# Side-chain replacements in a minibinder for RimI

The target was the ribosomal protein S18 acetylase RimI from Nannocystis.

Target sequence: MLIRPYTPADREACLALLRSNIPEHFSSGEEPDFARYLDSLPGPYFVVEDGGRIVAGGGIAAEPDGITATLCWGIVDAARQRTGIGTQLLAHRLDAFLPANPQIRQLQTNTSQKVQGFYAKHGFVVVEVRPRAFGPDLDHVRMIRQLSPPASAP

Starting binder sequence: SEEEEELLREIREILRRFKEEMERDFEEIERQFERVERDRDEEDIRELLRLADIAYVRFFKYVNKIREVLRKLSGGSSSDEDRWLNYRN

Structure prediction before any mutation:
Amino acid sequence: MLIRPYTPADREACLALLRSNIPEHFSSGEEPDFARYLDSLPGPYFVVEDGGRIVAGGGIAAEPDGITATLCWGIVDAARQRTGIGTQLLAHRLDAFLPANPQIRQLQTNTSQKVQGFYAKHGFVVVEVRPRAFGPDLDHVRMIRQLSPPASAP
Amino acid sequence: SEEEEELLREIREILRRFKEEMERDFEEIERQFERVERDRDEEDIRELLRLADIAYVRFFKYVNKIREVLRKLSGGSSSDEDRWLNYRN
């Protein structure tokens, strides 16, 4: 299993990841949003490749405030969920992003009530809930994780 | 105009930091590759890949900073770059 940067050749495979999670975790109305995101990345996007297939993807980007980074379009193929891939991908996003962006002080995710438990295990706390904002059975749950101050720079 | 001159100065500063930080990334990658050449150890190979991913993220960061300023310089209207991201997960 390999985690590597997204390339445009991965576009259709990444859209298929989203579709495998409709309607359980995403609404069909979100597909055009993800397509636009992939066509103009605001930050790095990584894919998880297993046996030549893309089984997960996820990105991260800095917010205009310069101190918040938002997790972007983290998706695990429906058939591969609860196998630890999501945890490995989250770790990879942070391990690559934070050293290159030492000014970041907090992480943000915009997730659903069905996935918030995953982020809670990783130190995120709920700061806002908007019922059914993503769809009839999909609340918008915004979560924040504060980062420890970085070690003193040399 | 003064506004255009300020944007050009901003790009010049971005380019200076970009070069400096990428040079440090390159030096670190080279040093780690020398370890891989000597030992071909799996842990050292994983570290080299991690360093490469960090450099990739840094490159992405500075390209986006440059793109943002160039859009303003070309007379682009205020864009969504000042909005908070609302992407899933």
């Amino acid at each position: 299993m390999l985690i590597r940067p997204y390339t445009p050749a991965d576009r259709e495979a990444c859209l298929a990841l989203l579709r495998s999670n409709i309607p359980e975790h995403f609404s069909s109305g979100e597909e055009p949003d993800f397509a636009r995101y992939l066509d103009s990345l605001p930050g790095p996007y990584f894919v998880v490749e297993d046996g030549g297939r893309i089984v997960a993807g996820g990105g991260i980007a800095a917010e205009p405030d310069g101190i918040t980074a938002t997790l972007c379009w983290g998706i695990v193929d429906a058939a591969r969920q609860r196998t630890g891939i999501g945890t490995q991908l989250l770790a990879h996003r942070l391990d690559a992003f934070l050293p290159a962006n030492p000014q970041i002080r907090q992480l943000q995710t915009n997730t659903s009530q069905k996935v918030q438990g995953f982020y809670a295990k990783h130190g995120f706390v709920v700061v806002e809930v908007r019922p059914r904002a993503f769809g009839p059975d999909l609340d918008h749950v915004r979560m924040i994780r504060q980062l420890s101050p970085p070690a003193s720079a040399p | 105009s003064e506004e255009e001159e300020e944007l050009l100065r901003e790009i010049r500063e971005i380019l200076r930091r970009f070069k400096e930080e990428m040079e440090r990334d390159f030096e670190e990658i080279e040093r780690q590759f020398e370890r891989v050449e000597r030992d071909r150890d799996e842990e050292d190979i994983r570290e080299l890949l991690r360093l490469a991913d960090i450099a990739y993220v840094r490159f992405f960061k500075y390209v986006n900073k440059i793109r943002e300023v160039l859009r303003k310089l070309s007379g682009g209207s205020s864009s969504d770059e000042d909005r908070w991201l609302n992407y899933r997960n």

All structures and binding effects described here were predicted by computation, not measured.

## 1. Leu85→Arg

Leu85→Arg yielded a tighter predicted binder than the starting design. In the binder's C-terminal tail, Leu85 had rested against the target's Glu63. Arginine instead formed a salt bridge with target Glu128, despite lying near the positive Arg130 and Arg142, while binder Trp84 gained contact with target Ala61, Ala62 and Thr70. Either the charge pairing or the better seated tryptophan could account for the gain. This variant became the current lead.

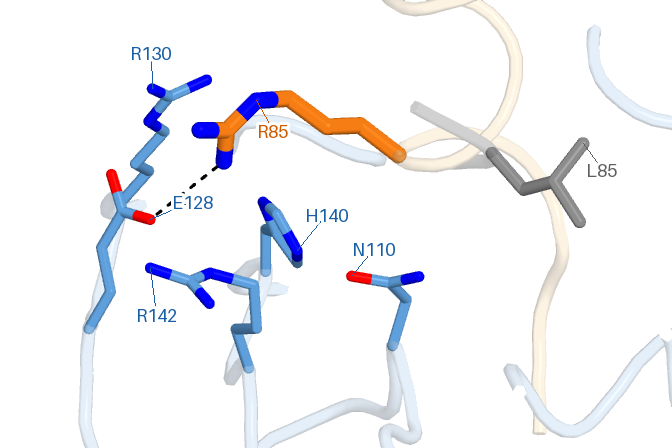
Leu85→Arg near target Glu128, Arg130 and Arg142, with the old binder overlaid on the new pose, the old side chain gray, the new one orange and target residues blue. Dashes in these pictures mark polar contacts in a single prediction; the discussion ignores those that don't recur across predictions.

## 2. Lys61→Glu

The predicted effect of Lys61→Glu was strongly unfavorable. Lys61, on the binder's second helix, had hydrogen-bonded to the backbone of target Ala100, whereas glutamate only lay against Phe97 and Asn101. A carboxylate cannot donate a hydrogen bond to a backbone carbonyl, which probably explains why lysine was worth keeping.

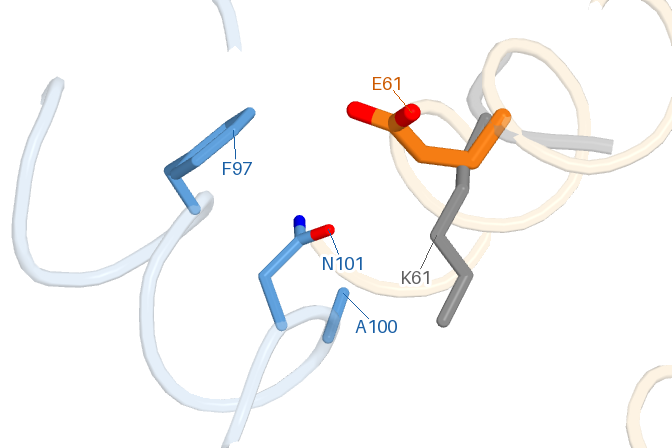
Lys61→Glu beside target Phe97, Ala100 and Asn101.

## 3. Arg85→Gln + Arg88→Leu

The binder with Arg85→Gln + Arg88→Leu underperformed the current lead in the prediction. Gln85 gave up the salt bridge to target Glu128 and settled against Cys72 and Trp73. Leu88 still touched target Phe26, but lost arginine's salt bridge to Glu30 and its packing on Trp73 and Phe134. The pose also shifted. Losing the charge pairs was a plausible cause, though neither replacement could be blamed separately.

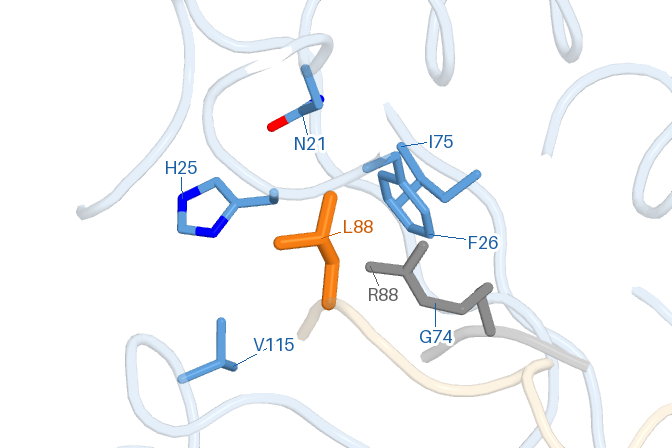
Arg88→Leu near target Asn21, His25, Phe26 and Gly74, with the old binder overlaid on the new pose.

## 4. Val57→Ala + Phe60→Met

The complex with Val57→Ala + Phe60→Met was predicted to hold together more tightly than that of the current lead. Both positions lay on the second helix. Val57 had touched target Pro44, Ala96, Phe97 and Ala100, and alanine kept only Pro44. Met60 retained phenylalanine's packing on target Leu41, Gly43 and Pro44, but not Pro42.

Nearby, binder Asp53 reached target Phe46, and binder Tyr56 and Asn64 gained hydrogen bonds to the backbones of target Tyr45 and Leu41, respectively. Less bulk and more flexibility may have let the helix settle better. The pair was carried forward together as the current lead.

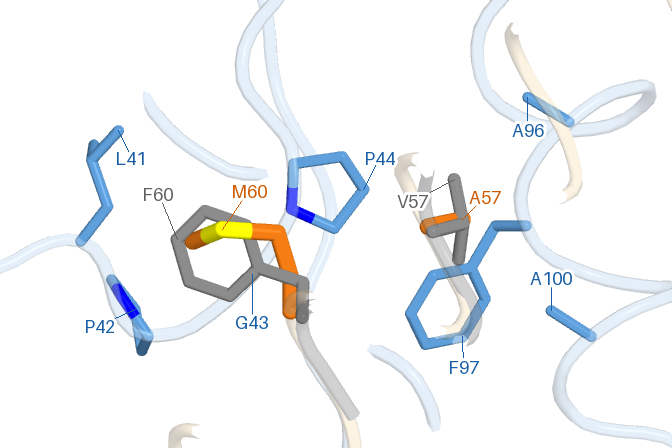
Val57→Ala + Phe60→Met near target Leu41, Gly43, Pro44 and Ala96.

## 5. Tyr87→Leu

With Tyr87→Leu built in, the target was expected to find the binder an essentially unchanged partner. Leucine preserved this tail position's packing on target Tyr37 and Cys72 and its backbone hydrogen bond to Asn110, exchanging Pro42 for Thr70. A nonpolar side chain apparently sufficed without the ring or hydroxyl. The current lead kept tyrosine.

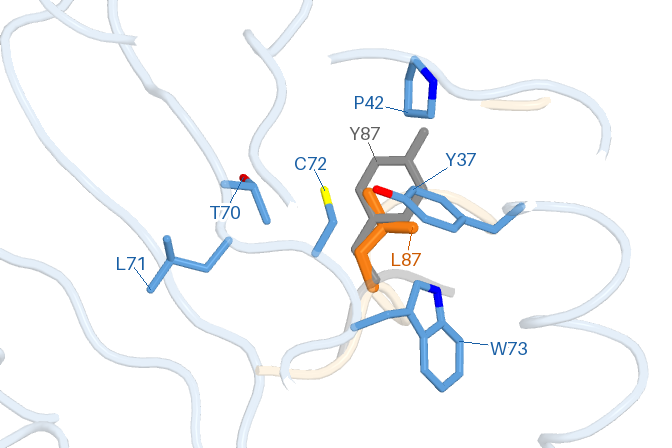
Tyr87→Leu among target Tyr37, Pro42, Thr70 and Cys72.

## 6. Asp82→Glu + Trp84→Glu

Asp82→Glu + Trp84→Glu left predicted affinity about where it was. Binder position 82 had no lasting target contact with either acid. Glu84 lost the tryptophan's packing on target Ala62, Glu63 and Pro64, suggesting that this packing contributed little to the current lead. Neither replacement was adopted.

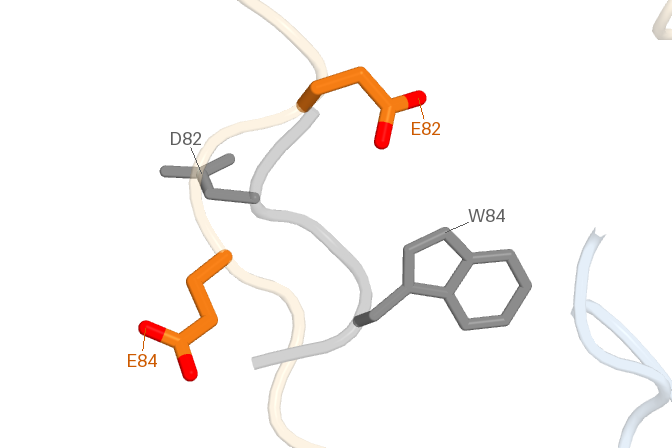
Asp82→Glu + Trp84→Glu, with the old binder overlaid on the new pose and no target residue near enough to draw.

## 7. Asn86→Arg

Asn86→Arg gave a binder predicted to be roughly equivalent to the current lead. Arginine lost asparagine's contact with target Asp33 but kept the hydrogen bond to Trp73, which used the binder's backbone and so needed no particular side chain. Binder Arg83 gained a salt bridge to target Glu63, while binder Trp84 moved from that region to Asn110. These exchanges seemed to cancel, and Asn86 stayed.

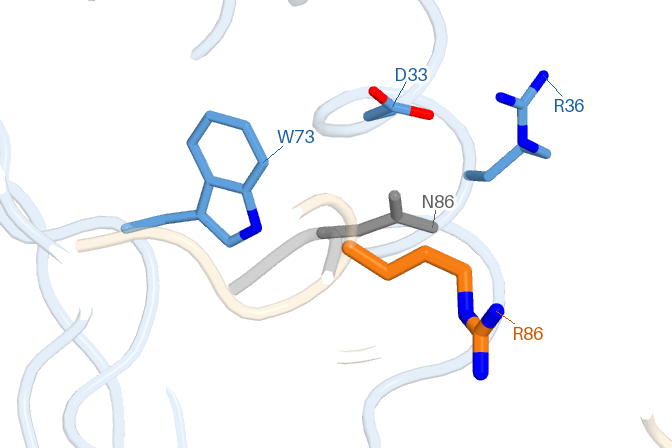
Asn86→Arg near target Asp33, Arg36 and Trp73.

## 8. Asp53→Phe + Trp84→Glu

The computed effect of Asp53→Phe + Trp84→Glu was unfavorable. On the second helix, phenylalanine traded aspartate's hydrogen bond to target His92 for packing against Pro5, Phe46 and His92. Glu84 again had no lasting contact, and binder Ala57 left target Pro44. Because Glu84 had been tolerated in variant 6, suspicion fell on Phe53 or on the combination, and both were dropped.

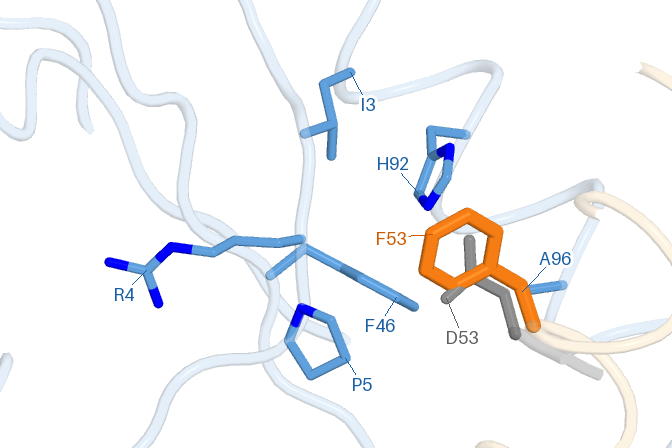
Asp53→Phe near target Pro5, Phe46 and His92.

## 9. Arg88→His

The binder with Arg88→His was predicted to fall short of the current lead. Histidine still packed against target Phe26, Trp73 and Phe134, but the salt bridge to Glu30 became an ordinary hydrogen bond, and the bonds to the His25, Gly74 and Asn110 backbones disappeared. The shorter, mostly neutral side chain probably lacked the reach and charge this pocket suited.

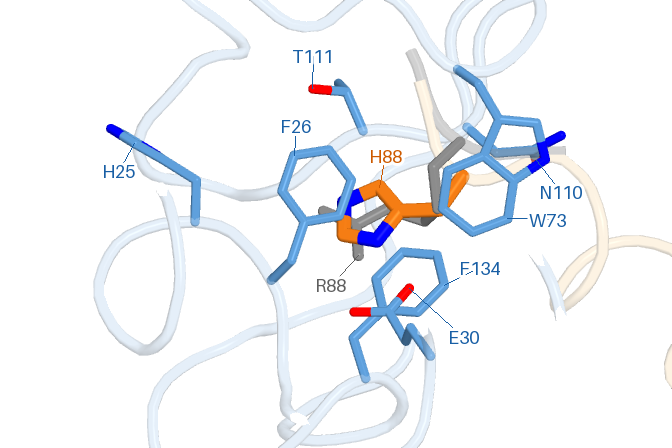
Arg88→His among target His25, Phe26, Glu30, Trp73 and Phe134.

## 10. Ala57→Pro + Asn86→Leu

The complex with Ala57→Pro + Asn86→Leu was predicted to be far weaker than that of the current lead. Ala57 had touched target Pro44, and Asn86 had engaged Asp33 and Trp73, but the variant could not be placed reliably on the target. Proline was the likelier culprit, since it disrupts a helix's backbone hydrogen bonding, although it was not tested alone.

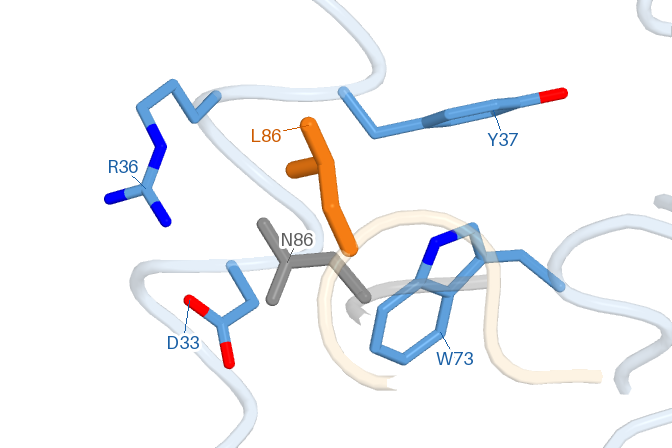
Asn86→Leu near target Asp33, Tyr37 and Trp73.

## 11. Met60→Lys

Given Met60→Lys, the target was expected to find the binder a much looser partner. Methionine had covered target Leu41, Gly43 and Pro44, and no trustworthy binding arrangement emerged with lysine. Both phenylalanine and methionine had fitted here, so burying a charge against this largely nonpolar stretch was the probable problem.

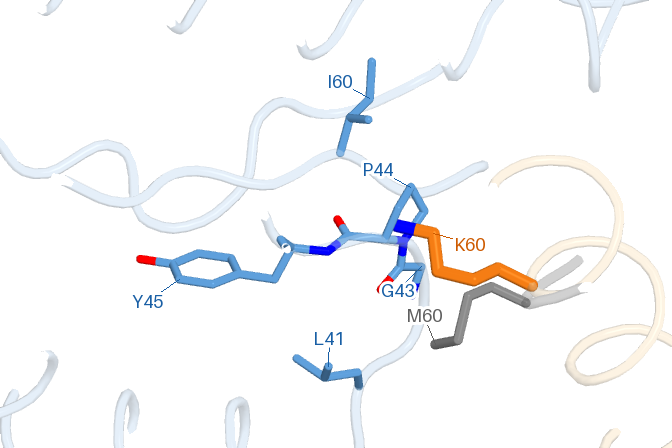
Met60→Lys near target Leu41, Gly43 and Pro44, with the variant overlaid on the earlier pose.

## 12. Tyr56→Arg

Tyr56→Arg severely compromised predicted affinity. On the second helix, tyrosine had packed against target Pro5, Pro44 and Phe46 while hydrogen-bonding to the Tyr45 backbone. The model found no convincing placement for the arginine variant. Proline and phenylalanine rings make good partners for an aromatic side chain, and a flexible, charged one presumably could not substitute.

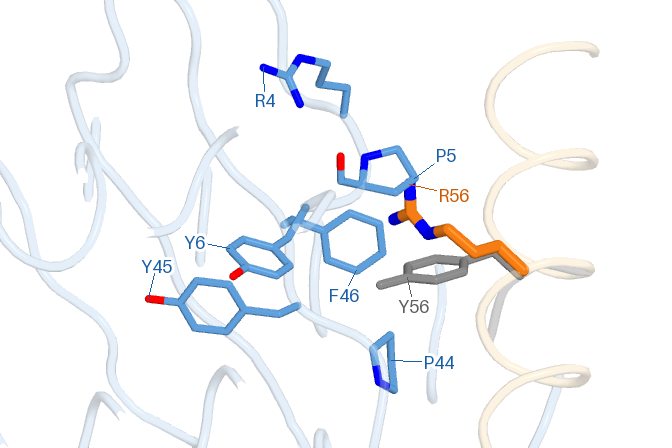
Tyr56→Arg near target Pro5, Pro44, Tyr45 and Phe46, with the variant overlaid on the earlier pose.

## 13. Arg88→Ile

Arg88→Ile yielded a looser predicted binder than the current lead. Isoleucine kept the packing on target Phe26, Trp73 and Phe134 but had no way to pair with Glu30. The neighboring binder Asn89 also lost hydrogen bonds involving target Gly74, Arg93 and Thr111. As with histidine, touching the aromatic residues seemed insufficient without arginine's polar interactions.

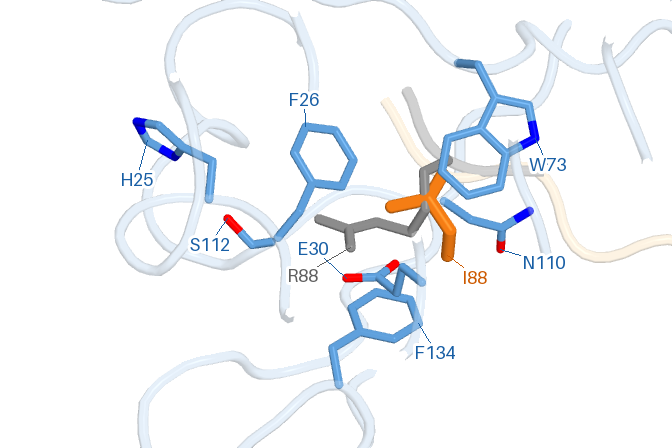
Arg88→Ile near target Phe26, Glu30, Trp73 and Phe134.

## 14. Ile54→Asn + Arg88→Ile

The modelled effect of Ile54→Asn + Arg88→Ile was strongly unfavorable. Ile54, on the second helix, had packed against target Ala96 and Pro99, while asparagine offered only a hydrogen bond to the Ala96 backbone. Ile88 now merely grazed target Gly74 and the stretch from Asn110 to Ser112. The drop exceeded that for Ile88 alone, suggesting an added cost from losing nonpolar contact at position 54.

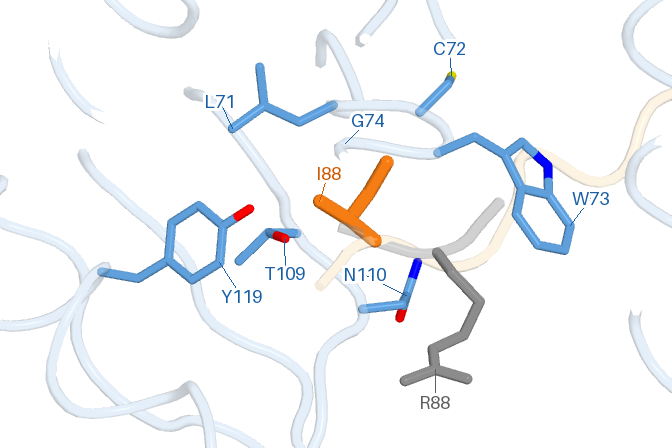
Arg88→Ile near target Trp73, Gly74, Asn110 and Tyr119.

## 15. Ile54→Tyr

The binder with Ile54→Tyr trailed the current lead by a wide margin in the prediction. Tyrosine touched target Pro99 and Ala100 but no longer Ala96. Binder Ala57 came away from target Pro44, and binder Arg58 from Ala100. The larger ring probably disturbed the seating of the helix, so size appeared to matter here as well as hydrophobicity.

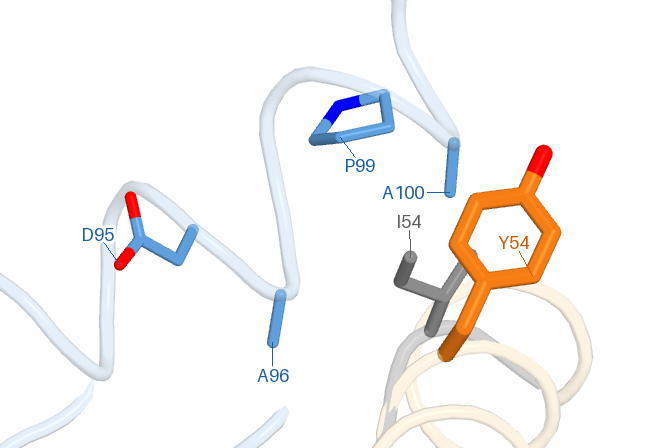
Ile54→Tyr beside target Ala96, Pro99 and Ala100.

## 16. Glu47→Arg + Asp53→Phe

The complex with Glu47→Arg + Asp53→Phe was predicted to be about as tight as that of the current lead. Binder position 47, earlier on the second helix, made no persistent target contact in either form. Phe53 again gave up the hydrogen bond to target His92, packing instead on Arg4, Pro5, Phe46 and His92. Phenylalanine was therefore tolerable in this setting, though the contacts did not clearly explain the difference from variant 8. The current lead stayed.

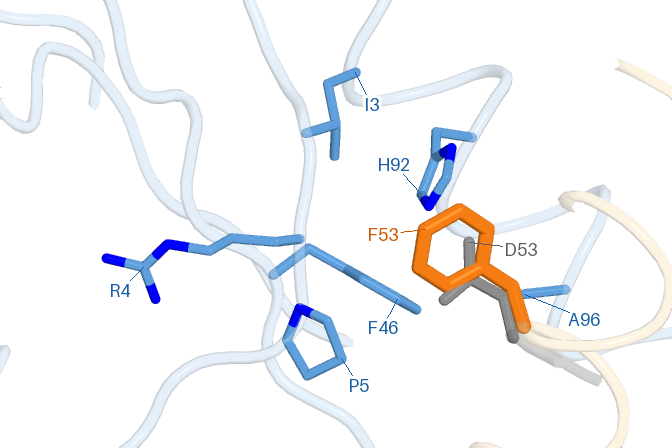
Asp53→Phe near target Arg4, Pro5, Phe46 and His92.

## 17. Lys61→Pro + Arg67→Trp

With Lys61→Pro + Arg67→Trp, the target was expected to find the binder a far looser partner. Lys61 had bonded to the backbone of target Ala100, while Arg67, farther along the helix, had only brushed Leu41. The variant had no dependable bound structure. Proline would both remove the lysine's hydrogen bond and strain the helix, but a contribution from tryptophan could not be excluded.

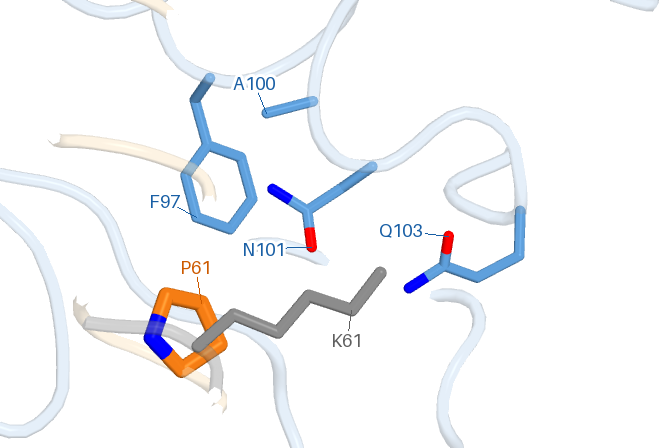
Lys61→Pro near target Phe97, Ala100 and Asn101.

## The final design and what RimI wants

The best design overall was variant 4, carrying Val57→Ala + Phe60→Met + Leu85→Arg. It was predicted to bind far better than the starting design, with a confidently modelled interface.

Final binder sequence: SEEEEELLREIREILRRFKEEMERDFEEIERQFERVERDRDEEDIRELLRLADIAYARFMKYVNKIREVLRKLSGGSSSDEDRWRNYRN

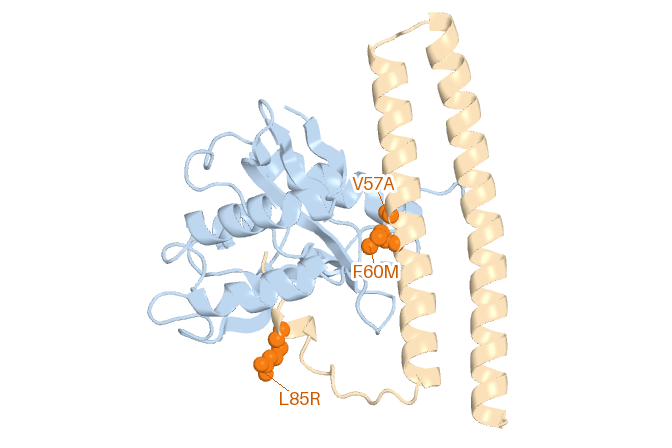
The whole final complex, with the target pale blue, the binder pale orange and side chains that differ from the start shown as orange spheres.

Along the binder's second helix, the predictions favored a compact hydrophobic residue at 54 against target Ala96 and Pro99, an aromatic at 56 against Pro5, Pro44 and Phe46, and lysine at 61 bonding to the Ala100 backbone. They also favored small Ala57 together with flexible, nonpolar Met60 around target Pro44.

In the tail, they favored arginine at 88, which both packed among the target's aromatic residues and paired with Glu30. Binder Asn89 bonded to target Gly74, Asn110 and Thr111, but was never varied. Arginine was preferred to leucine at 85, although its salt bridge was not a steady feature of the final model. Position 87 accepted tyrosine or leucine, and positions 82, 84 and 86 tolerated some change.

The predictions argued against charge at 56 or 60, an acid at 61, a polar or bulky residue at 54, replacing Arg88, and probably proline within the binding helix.